# Changing a Minibinder Against an ESAT-6-like Protein, One Mutant at a Time

The target is an ESAT-6-like protein from Bacillota, possibly a single domain of it.

Target sequence: MGNQSFSPEQARSVSKSISSKGKNVETLINQLDNEIKAVSGWWQGESSVAFVEEFHQLKENYLKKMVECVEGISKQLNSVADVKEQSERDIAAQLRR

Starting binder sequence: MEEEEEREEEEEEEDEEEEEDRLQRLEDWVDSLMTPVLQFLFDRFADLIESPPPDHPEFSRSWSSIRSKFRRALRQLLSS

Co-folded model of the target and the binder:
């Protein structure tokens, strides 16, 4: 209950898995950016401008924010692991006395 | 002595299993949030795409590429 301990190794493993999901979406963002740039080479007019603008708004409001959220969770897991590892070092140092 | 050490080892093992379950549920929760967002965005882009100029060779190739990239991203999330 109150003495639940997280394995730093397990937390870092899950952090890497979650970060990988964020990187998957970042790859999608970059690939879509390239496709949208190519669209202006053959698609002209106000409908093309509206499509590109809508894509950039969806990217900024959803894709980038999702990446930020996911990377934030990954970062927090690593921080928990860091704290746990430091606590274990401090306890070991005290026991050596 | 031995009995006490064996009990402590068993309790440690159970705690690790509970921790692993909670970490797995967190990972599953992340997947359950990301998948609907990507599906929603794919549907929005599909709707927007249906308004482009007709019958251009580059249009068909561009849409095929965009659809493929979204589906791959969704597959990677579902299989992780």
């Amino acid at each position: 209950m109150g003495n639940q301990s997280f394995s730093p190794e397990q937390a870092r493993s899950v952090s890497k898995s979650i970060s990988s999901k964020g990187k998957n979406v970042e790859t999608l963002i970059n690939q879509l950016d390239n496709e949208i740039k190519a669209v202006s080479g053959w698609w002209q007019g106000e409908s093309s401008v509206a499509f590109v603008e809508e894509f950039h708004q969806l990217k900024e409001n959803y894709l980038k924010k999702m990446v930020e959220c996911v990377e934030g969770i990954s970062k927090q897991l690593n921080s928990v692991a860091d704290v746990k590892e430091q606590s274990e070092r401090d306890i070991a140092a005290q026991l050596r006395r | 002595m031995e009995e006490e050490e064996e009990r402590e080892e068993e309790e440690e093992e159970e705690d690790e299993e509970e921790e692993e379950d909670r970490l797995q549920r967190l990972e599953d929760w992340v997947d359950s949030l990301m998948t609907p967002v990507l599906q929603f965005l794919f549907d929005r882009f599909a709707d927007l795409i249906e308004s482009p100029p007709p019958d251009h060779p580059e249009f068909s190739r561009s849409w095929s590429s965009i659809r493929s990239k979204f589906r791959r991203a969704l597959r990677q999330l579902l299989s992780s």

Every structure and outcome here is computed, not measured, so real binding may differ from what the models predict.

## 1. Leu41Val and Pro54Glu

The first mutant carries two changes to the starting design, which serves as the running best. Leu41, on the binder's first helix, packs against target Leu58, Tyr62 and Leu63. Pro54, in the loop between the binder's helices, has no steady target contact.

Predicted affinity increases, and both changes are carried forward. Val41 still reaches all three target residues, while Glu54 touches nothing steadily. Binder Leu26 loses its packing on target Leu77. A smaller nonpolar side chain may suit position 41, but the two changes arrive together and their effects can't be separated.

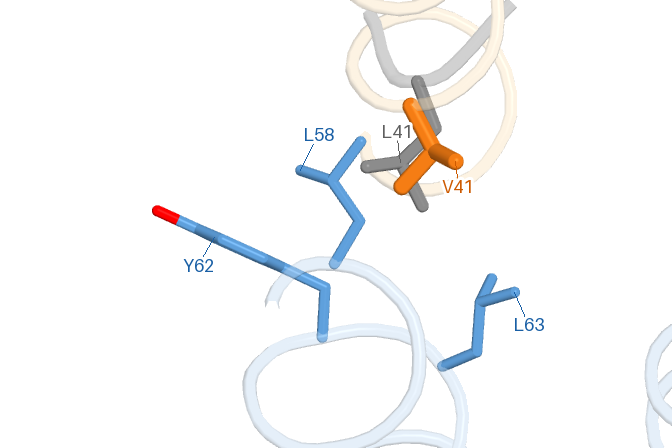
Close-up of Leu41Val with target Leu58, Tyr62 and Leu63; the old side chain is gray, the new one orange and the target's residues blue. Only one of the repeated predictions is pictured each time, with dashes for its possible hydrogen bonds; some don't hold up in repeat predictions, and the text doesn't count them.

## 2. Glu27Leu, Leu33Phe and Gln76Glu

Glu27, on the first helix, hydrogen-bonds to target Ser17 and forms a salt bridge with target Lys21. Leu33, on the same helix, has no steady contact. Gln76, on the second helix, only grazes target Asn24.

This mutant is expected to be a stronger binder than the running best, and it takes that place. Leu27 now packs on target Val14, and Phe33 on target Met66, Cys69 and Val70. Glu76 stays at the edge of Asn24, and binder Leu26 gains target Ile73. The added nonpolar contact probably outweighs the lost polar ones, though no single change can claim the gain.

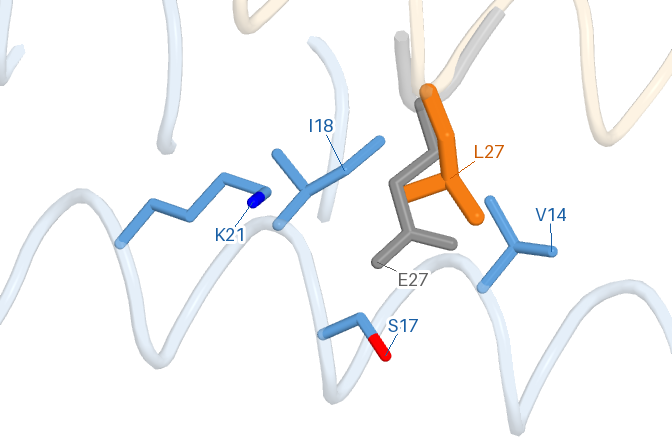
Close-up of Glu27Leu with target Val14, Ser17, Ile18 and Lys21.

## 3. Leu27Phe

A single change tests the new Leu27, which packs on target Val14. Phenylalanine is also nonpolar, but larger and aromatic.

The mutant is expected to be a much weaker binder, so Leu27 stays. The model gives no reliable placement for Phe27, which leaves no new contacts to read. Since both residues are nonpolar, the likely problem is the size or shape of the ring.

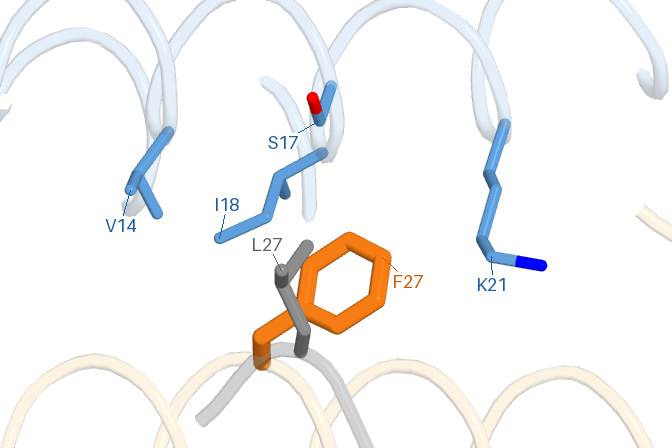
Close-up of Leu27Phe with target Val14, Ser17, Ile18 and Lys21.

## 4. Val41Phe

Val41 in the running best packs on target Tyr62 and Leu63. This change puts an aromatic ring there.

Predicted affinity decreases sharply, and the running best keeps its valine. Yet Phe41 packs on target Leu32, Phe55, Leu58 and Leu63, more neighbors than valine has. Elsewhere, binder Trp29 gains target Ile73, while binder Lys69 loses its packing on target Glu35. The contacts alone don't explain so large a drop; the bulk of the ring may carry a cost they don't show.

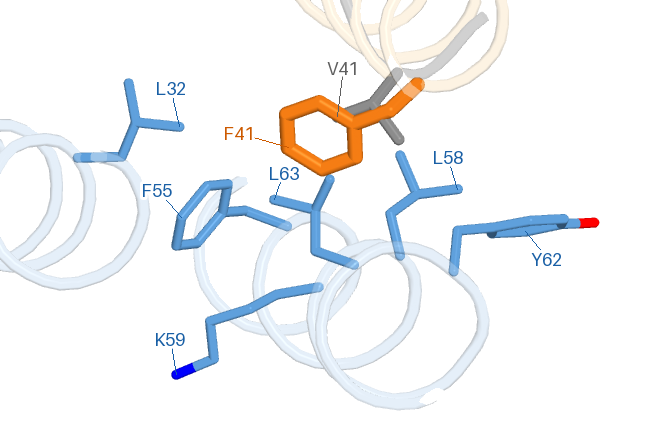
Close-up of Val41Phe with target Leu32, Phe55, Leu58, Lys59, Tyr62 and Leu63.

## 5. Phe45Asp and Phe59Tyr

Two phenylalanines change at once. Phe45, on the first helix, packs on target Phe51 and Phe55. Phe59, on the second helix, packs on target Trp42 and Trp43.

The model expects a much weaker binder than the running best, and neither change is kept. It places neither Asp45 nor Tyr59 reliably. A negative charge beside two target phenylalanines is probably unfavorable, but this mutant doesn't show how much of the loss belongs to Tyr59.

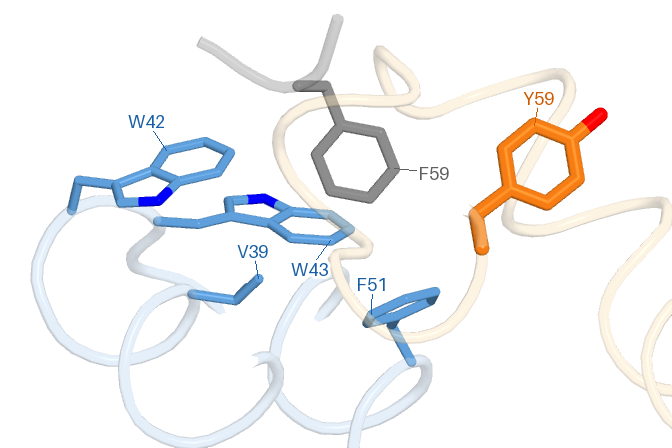
Close-up of Phe59Tyr, laid onto the earlier design's pose, with target Val39, Trp42, Trp43 and Phe51.

## 6. Ile49Phe

Ile49 lies near the end of the binder's first helix, where it makes only marginal contact with target Phe51. The change swaps one nonpolar side chain for a larger, aromatic one.

By a wide margin, predicted affinity increases, and Phe49 joins the running best. The new side chain packs properly on target Phe51. As this is the only change, the predicted gain belongs to it, and the likely reason is fuller nonpolar, aromatic contact.

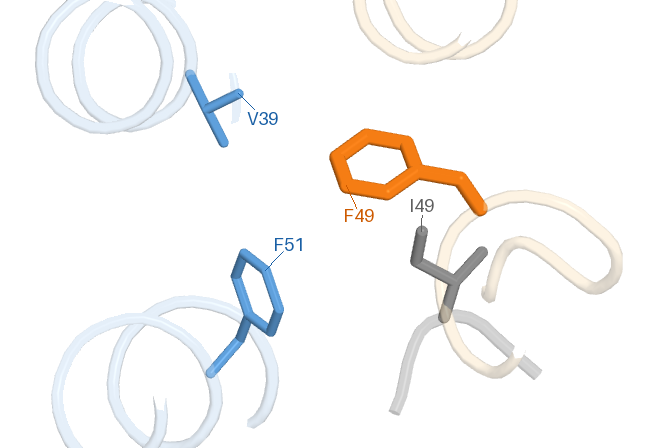
Close-up of Ile49Phe with target Val39 and Phe51.

## 7. Glu58Ile, Phe59Ala and Ser65His

All three changes fall on the second helix. Glu58 packs on target Trp42, Phe59 on target Trp42 and Trp43, and Ser65 hydrogen-bonds to target Glu35.

Together they are expected to make a much weaker binder, and the running best is unchanged. Ile58 still packs on Trp42, but Ala59 keeps only Trp42, and His65 merely brushes Glu35. Binder Ser80 also loses its hydrogen bond to target Lys21. Alanine's small size may account for the lost Trp43 contact, though the drop can't be divided among the three changes.

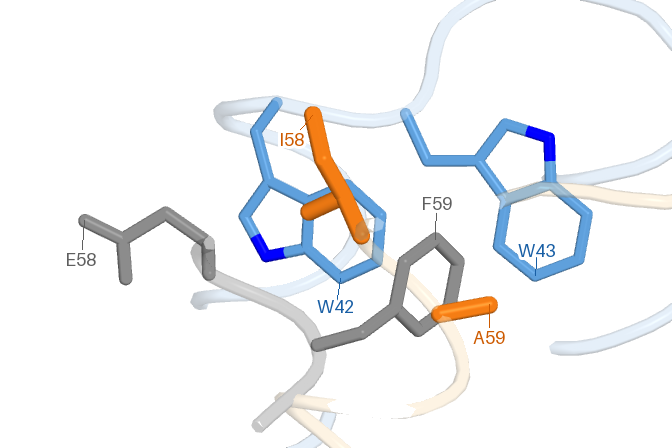
Close-up of Phe59Ala and Glu58Ile with target Trp42 and Trp43.

## 8. Val41Tyr

Position 41 is changed again, this time to a ring bearing a hydroxyl group. In the running best, Val41 packs on target Leu58 and Leu63.

Predicted affinity decreases by a large amount, so valine remains. Tyr41 has no dependable modelled position. Phe41 also fared far worse, so size is a plausible common cause, with or without the hydroxyl.

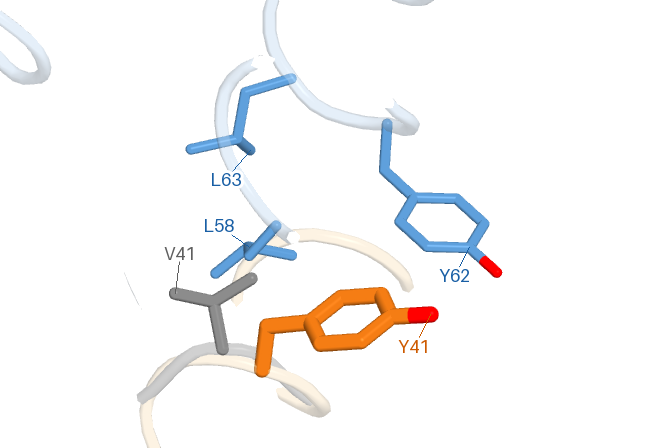
Close-up of Val41Tyr with target Leu58, Tyr62 and Leu63.

## 9. Lys69Leu

Lys69, on the second helix, packs on target Gln31 and forms a salt bridge with target Glu35. Leucine is nonpolar and carries no charge.

The mutant is expected to be a far weaker binder than the running best, which keeps Lys69. Leu69 still packs on Gln31, but the salt bridge is gone, and binder Phe45 loses its contact with target Leu32. With only one change made, losing the positive charge opposite Glu35 is the likeliest reason.

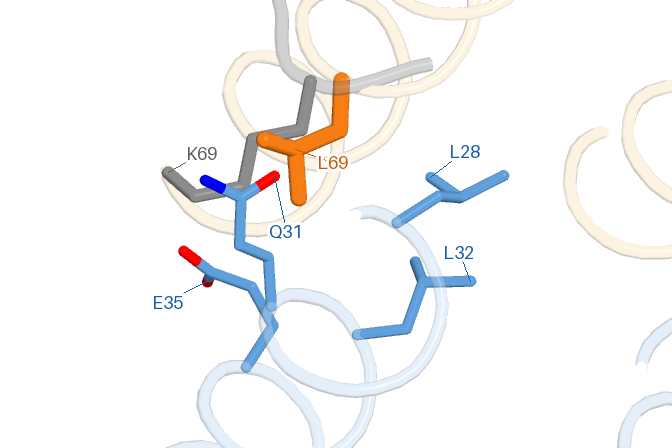
Close-up of Lys69Leu with target Leu28, Gln31, Leu32 and Glu35.

## 10. Glu19Lys and Arg44Tyr

Both changes are on the first helix. Glu19 has no steady target contact in this running best. Arg44 forms a salt bridge with target Glu54 and packs on target Leu58.

A much weaker binder is predicted, and both original residues stay. Neither Lys19 nor Tyr44 is placed with any certainty. Tyrosine lacks the positive charge that arginine offers Glu54, which may explain part of the drop; the share due to Lys19 is unknown.

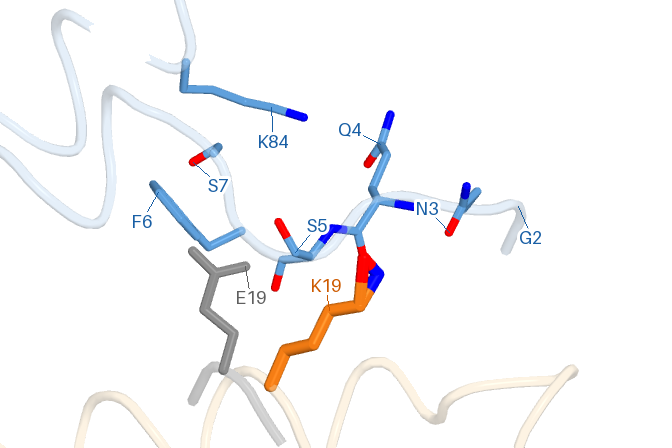
Close-up of Glu19Lys with target Gly2, Asn3, Gln4, Ser5, Phe6, Ser7 and Lys84.

## 11. Phe33Gln and Leu48Asn

Two nonpolar residues on the first helix become polar. Phe33 packs on target Met66, Cys69 and Val70, and Leu48 packs on target Phe51.

Predicted affinity increases, and the mutant becomes the running best. Gln33 makes no steady contact, while Asn48 still packs on Phe51. Binder Arg44 gains packing on target Glu54, and binder Leu26 loses target Ile73. On balance contacts are lost, so they don't explain the gain, nor do they show which change matters.

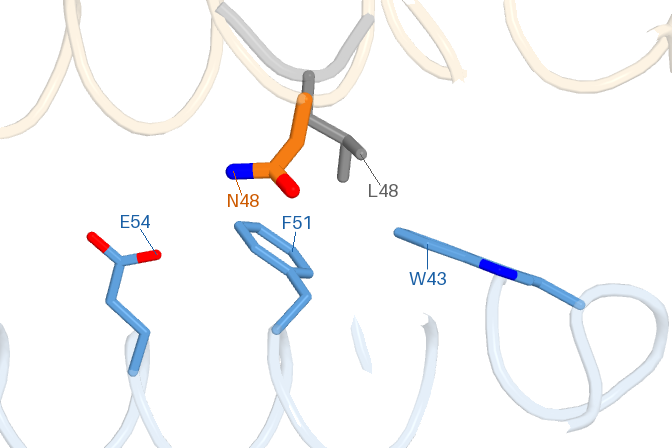
Close-up of Leu48Asn with target Trp43, Phe51 and Glu54.

## 12. Leu27Phe and Val37Leu

Leu27Phe returns with a partner. Leu27 now packs on target Val14 and Ile18, while Val37, also on the first helix, packs on target Tyr62 and Met66.

This mutant is expected to be a much weaker binder, and neither change is carried forward. Phe27 and Leu37 both lack a trustworthy placement. Leu27Phe alone was also far worse, so the larger ring probably contributes here; the effect of Val37Leu remains open.

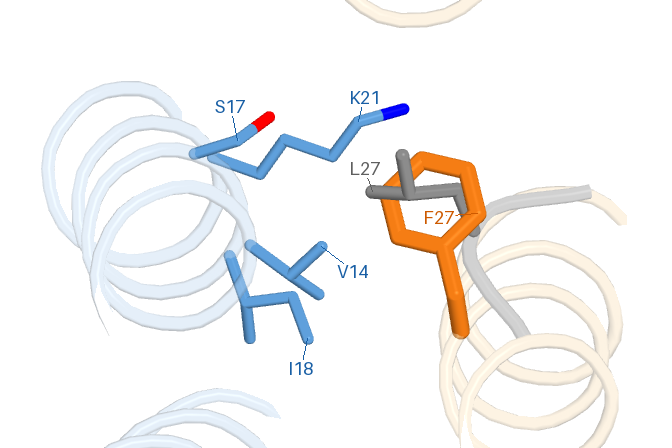
Close-up of Leu27Phe with target Val14, Ser17, Ile18 and Lys21.

## 13. Arg22His

Arg22, on the first helix, packs on target Gln4. Histidine is smaller and aromatic.

Predicted affinity stays about the same, and the running best keeps Arg22. His22 has no steady target contact. Nearby, binder Leu23 gains target Ala11 while binder Leu26 loses target Leu77. The contact with Gln4 therefore seems to contribute little.

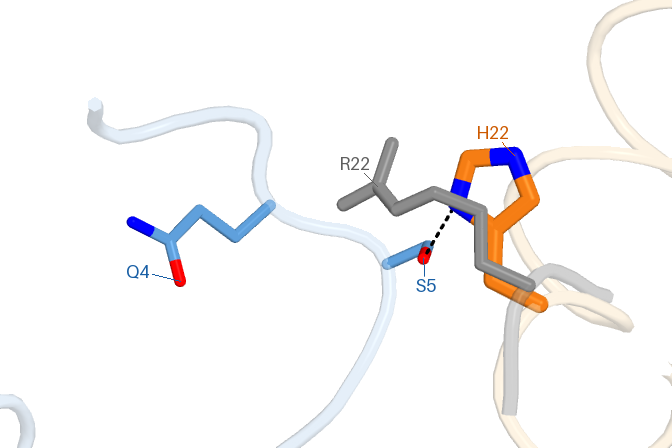
Close-up of Arg22His with target Gln4 and Ser5.

## 14. Leu23His and Leu77His

One leucine changes on each helix. Leu23 packs on target Phe6, Gln10 and Val14. Binder Leu77 packs on target Lys21 and hydrogen-bonds to it through its own backbone.

Predicted affinity decreases greatly, and both leucines stay. The model settles on no clear position for either histidine. A more polar side chain is probably a poor match for Phe6 and Val14, but the two changes can't be told apart.

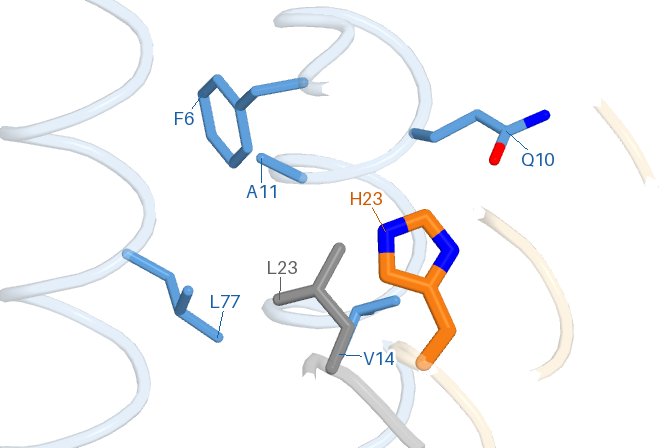
Close-up of Leu23His with target Phe6, Gln10, Ala11, Val14 and Leu77.

## 15. Glu19Lys, Phe59His and Glu76Arg

In this running best, the Glu19 side chain hydrogen-bonds to the backbone of target Phe6 and Ser7 and packs on Phe6. Phe59 packs on target Trp42 and Trp43, and Glu76 barely meets target Asn24.

The triple mutant is expected to be a much weaker binder and is set aside. Lys19 shifts to target Ser5, hydrogen-bonding to its backbone and packing on it. His59 keeps only Trp42, and Arg76 has no steady contact. Binder Trp63 gains Trp43, but binder Phe40 loses target Leu58, Arg44 its packing on target Glu54, and Phe49 target Val39. This broad loss of contact fits the outcome without identifying one cause.

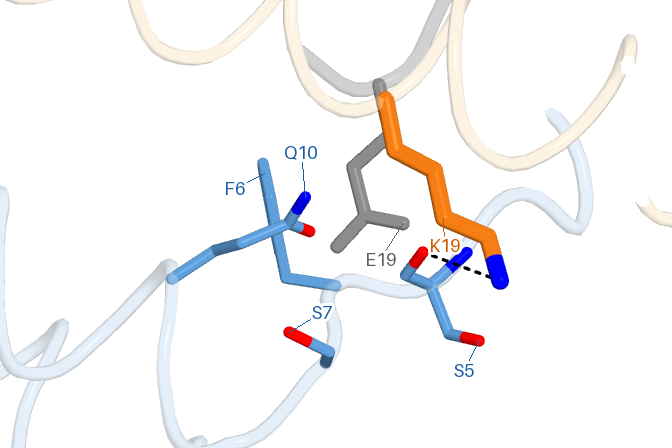
Close-up of Glu19Lys with target Ser5, Phe6, Ser7 and Gln10.

## 16. Leu38Phe and Leu77Glu

Leu38, on the first helix, packs on target Met66. Binder Leu77, on the second, packs on target Lys21 and gives it a backbone hydrogen bond.

The running best stands, because this mutant is expected to bind far more weakly. Neither new side chain has a reliable modelled position. A glutamate near Lys21 might seem favorable on charge alone, so the contacts leave the result unexplained.

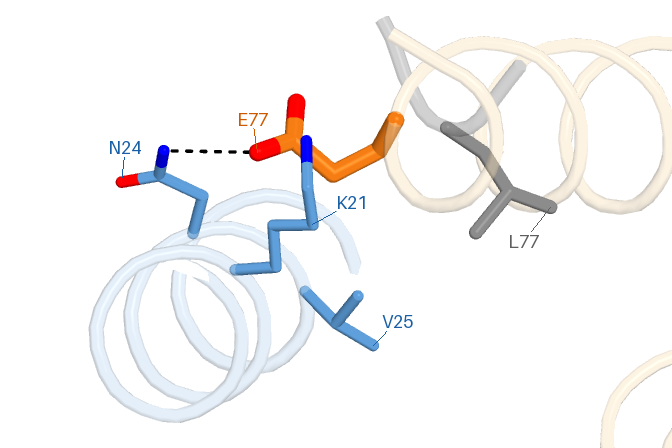
Close-up of Leu77Glu with target Lys21, Asn24 and Val25.

## 17. Glu19Lys and Arg44Lys

Glu19 again starts from its hydrogen bonds to the backbone of target Phe6 and Ser7. Arg44 packs on target Glu54 and Leu58 and forms a salt bridge with Glu54.

Predicted affinity decreases strongly, and neither change is kept. Both lysines lack a dependable placement. Lys44 preserves the positive charge, so charge at position 44 doesn't explain the drop; reversing the charge at position 19 may contribute.

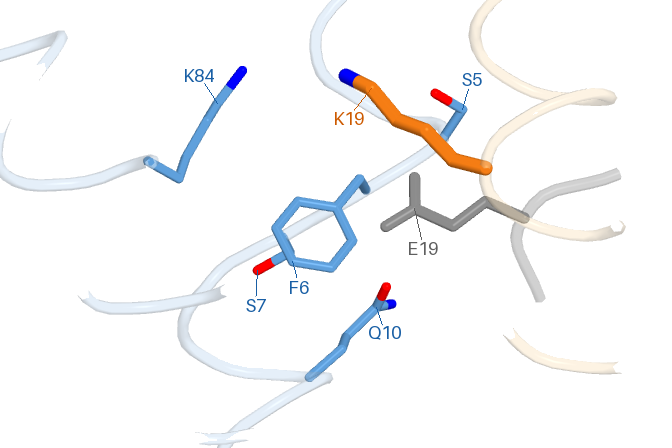
Close-up of Glu19Lys with target Ser5, Phe6, Ser7, Gln10 and Lys84.

## The final design

The overall best is the mutant that introduced Phe33Gln and Leu48Asn. It also carries Leu41Val, Pro54Glu, Glu27Leu, Gln76Glu and Ile49Phe, and is predicted to bind far more strongly than the starting design.

Final binder sequence: MEEEEEREEEEEEEDEEEEEDRLQRLLDWVDSQMTPVLQFVFDRFADNFESPPEDHPEFSRSWSSIRSKFRRALRELLSS

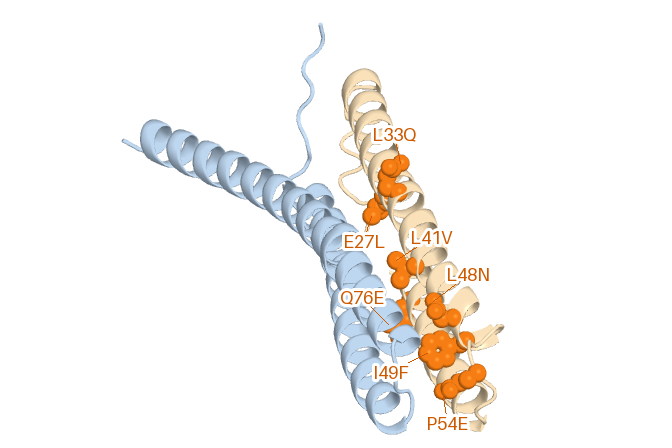
The whole final complex, with the target pale blue, the binder pale orange, and the side chains that differ from the start shown as orange spheres.

## What this target wants from a binder

The predictions favor a mostly nonpolar first helix whose side chains are matched in size to their neighbors. Position 49 gives the clearest gain: phenylalanine, packing on target Phe51, is strongly preferred over isoleucine. Position 27 favors leucine over phenylalanine, and position 41 favors valine over phenylalanine or tyrosine. Adding an aromatic ring is therefore no general remedy.

Charge matters where the target offers a partner. Lys69, opposite target Glu35, is well supported, because replacing it alone costs much predicted affinity. Arg44, opposite target Glu54, and Glu19, near target Phe6 and Ser7, also look worth keeping, but their replacements were only modelled alongside other changes.

The same doubt applies to Phe59, which sits against target Trp42 and Trp43: mutants with tyrosine, alanine or histidine there all fare far worse, always in company. Phe45, Leu23, Val37, Leu38 and Leu77 are likewise best left alone until tested singly. Position 22 appears tolerant, and positions 33 and 48 can accept polar residues, at least together.

The predictions advise against oversized rings at positions 27 and 41 and against removing the charge at 69. They also advise against judging a change by its number of contacts, since Phe41 gains neighbors and still fares far worse.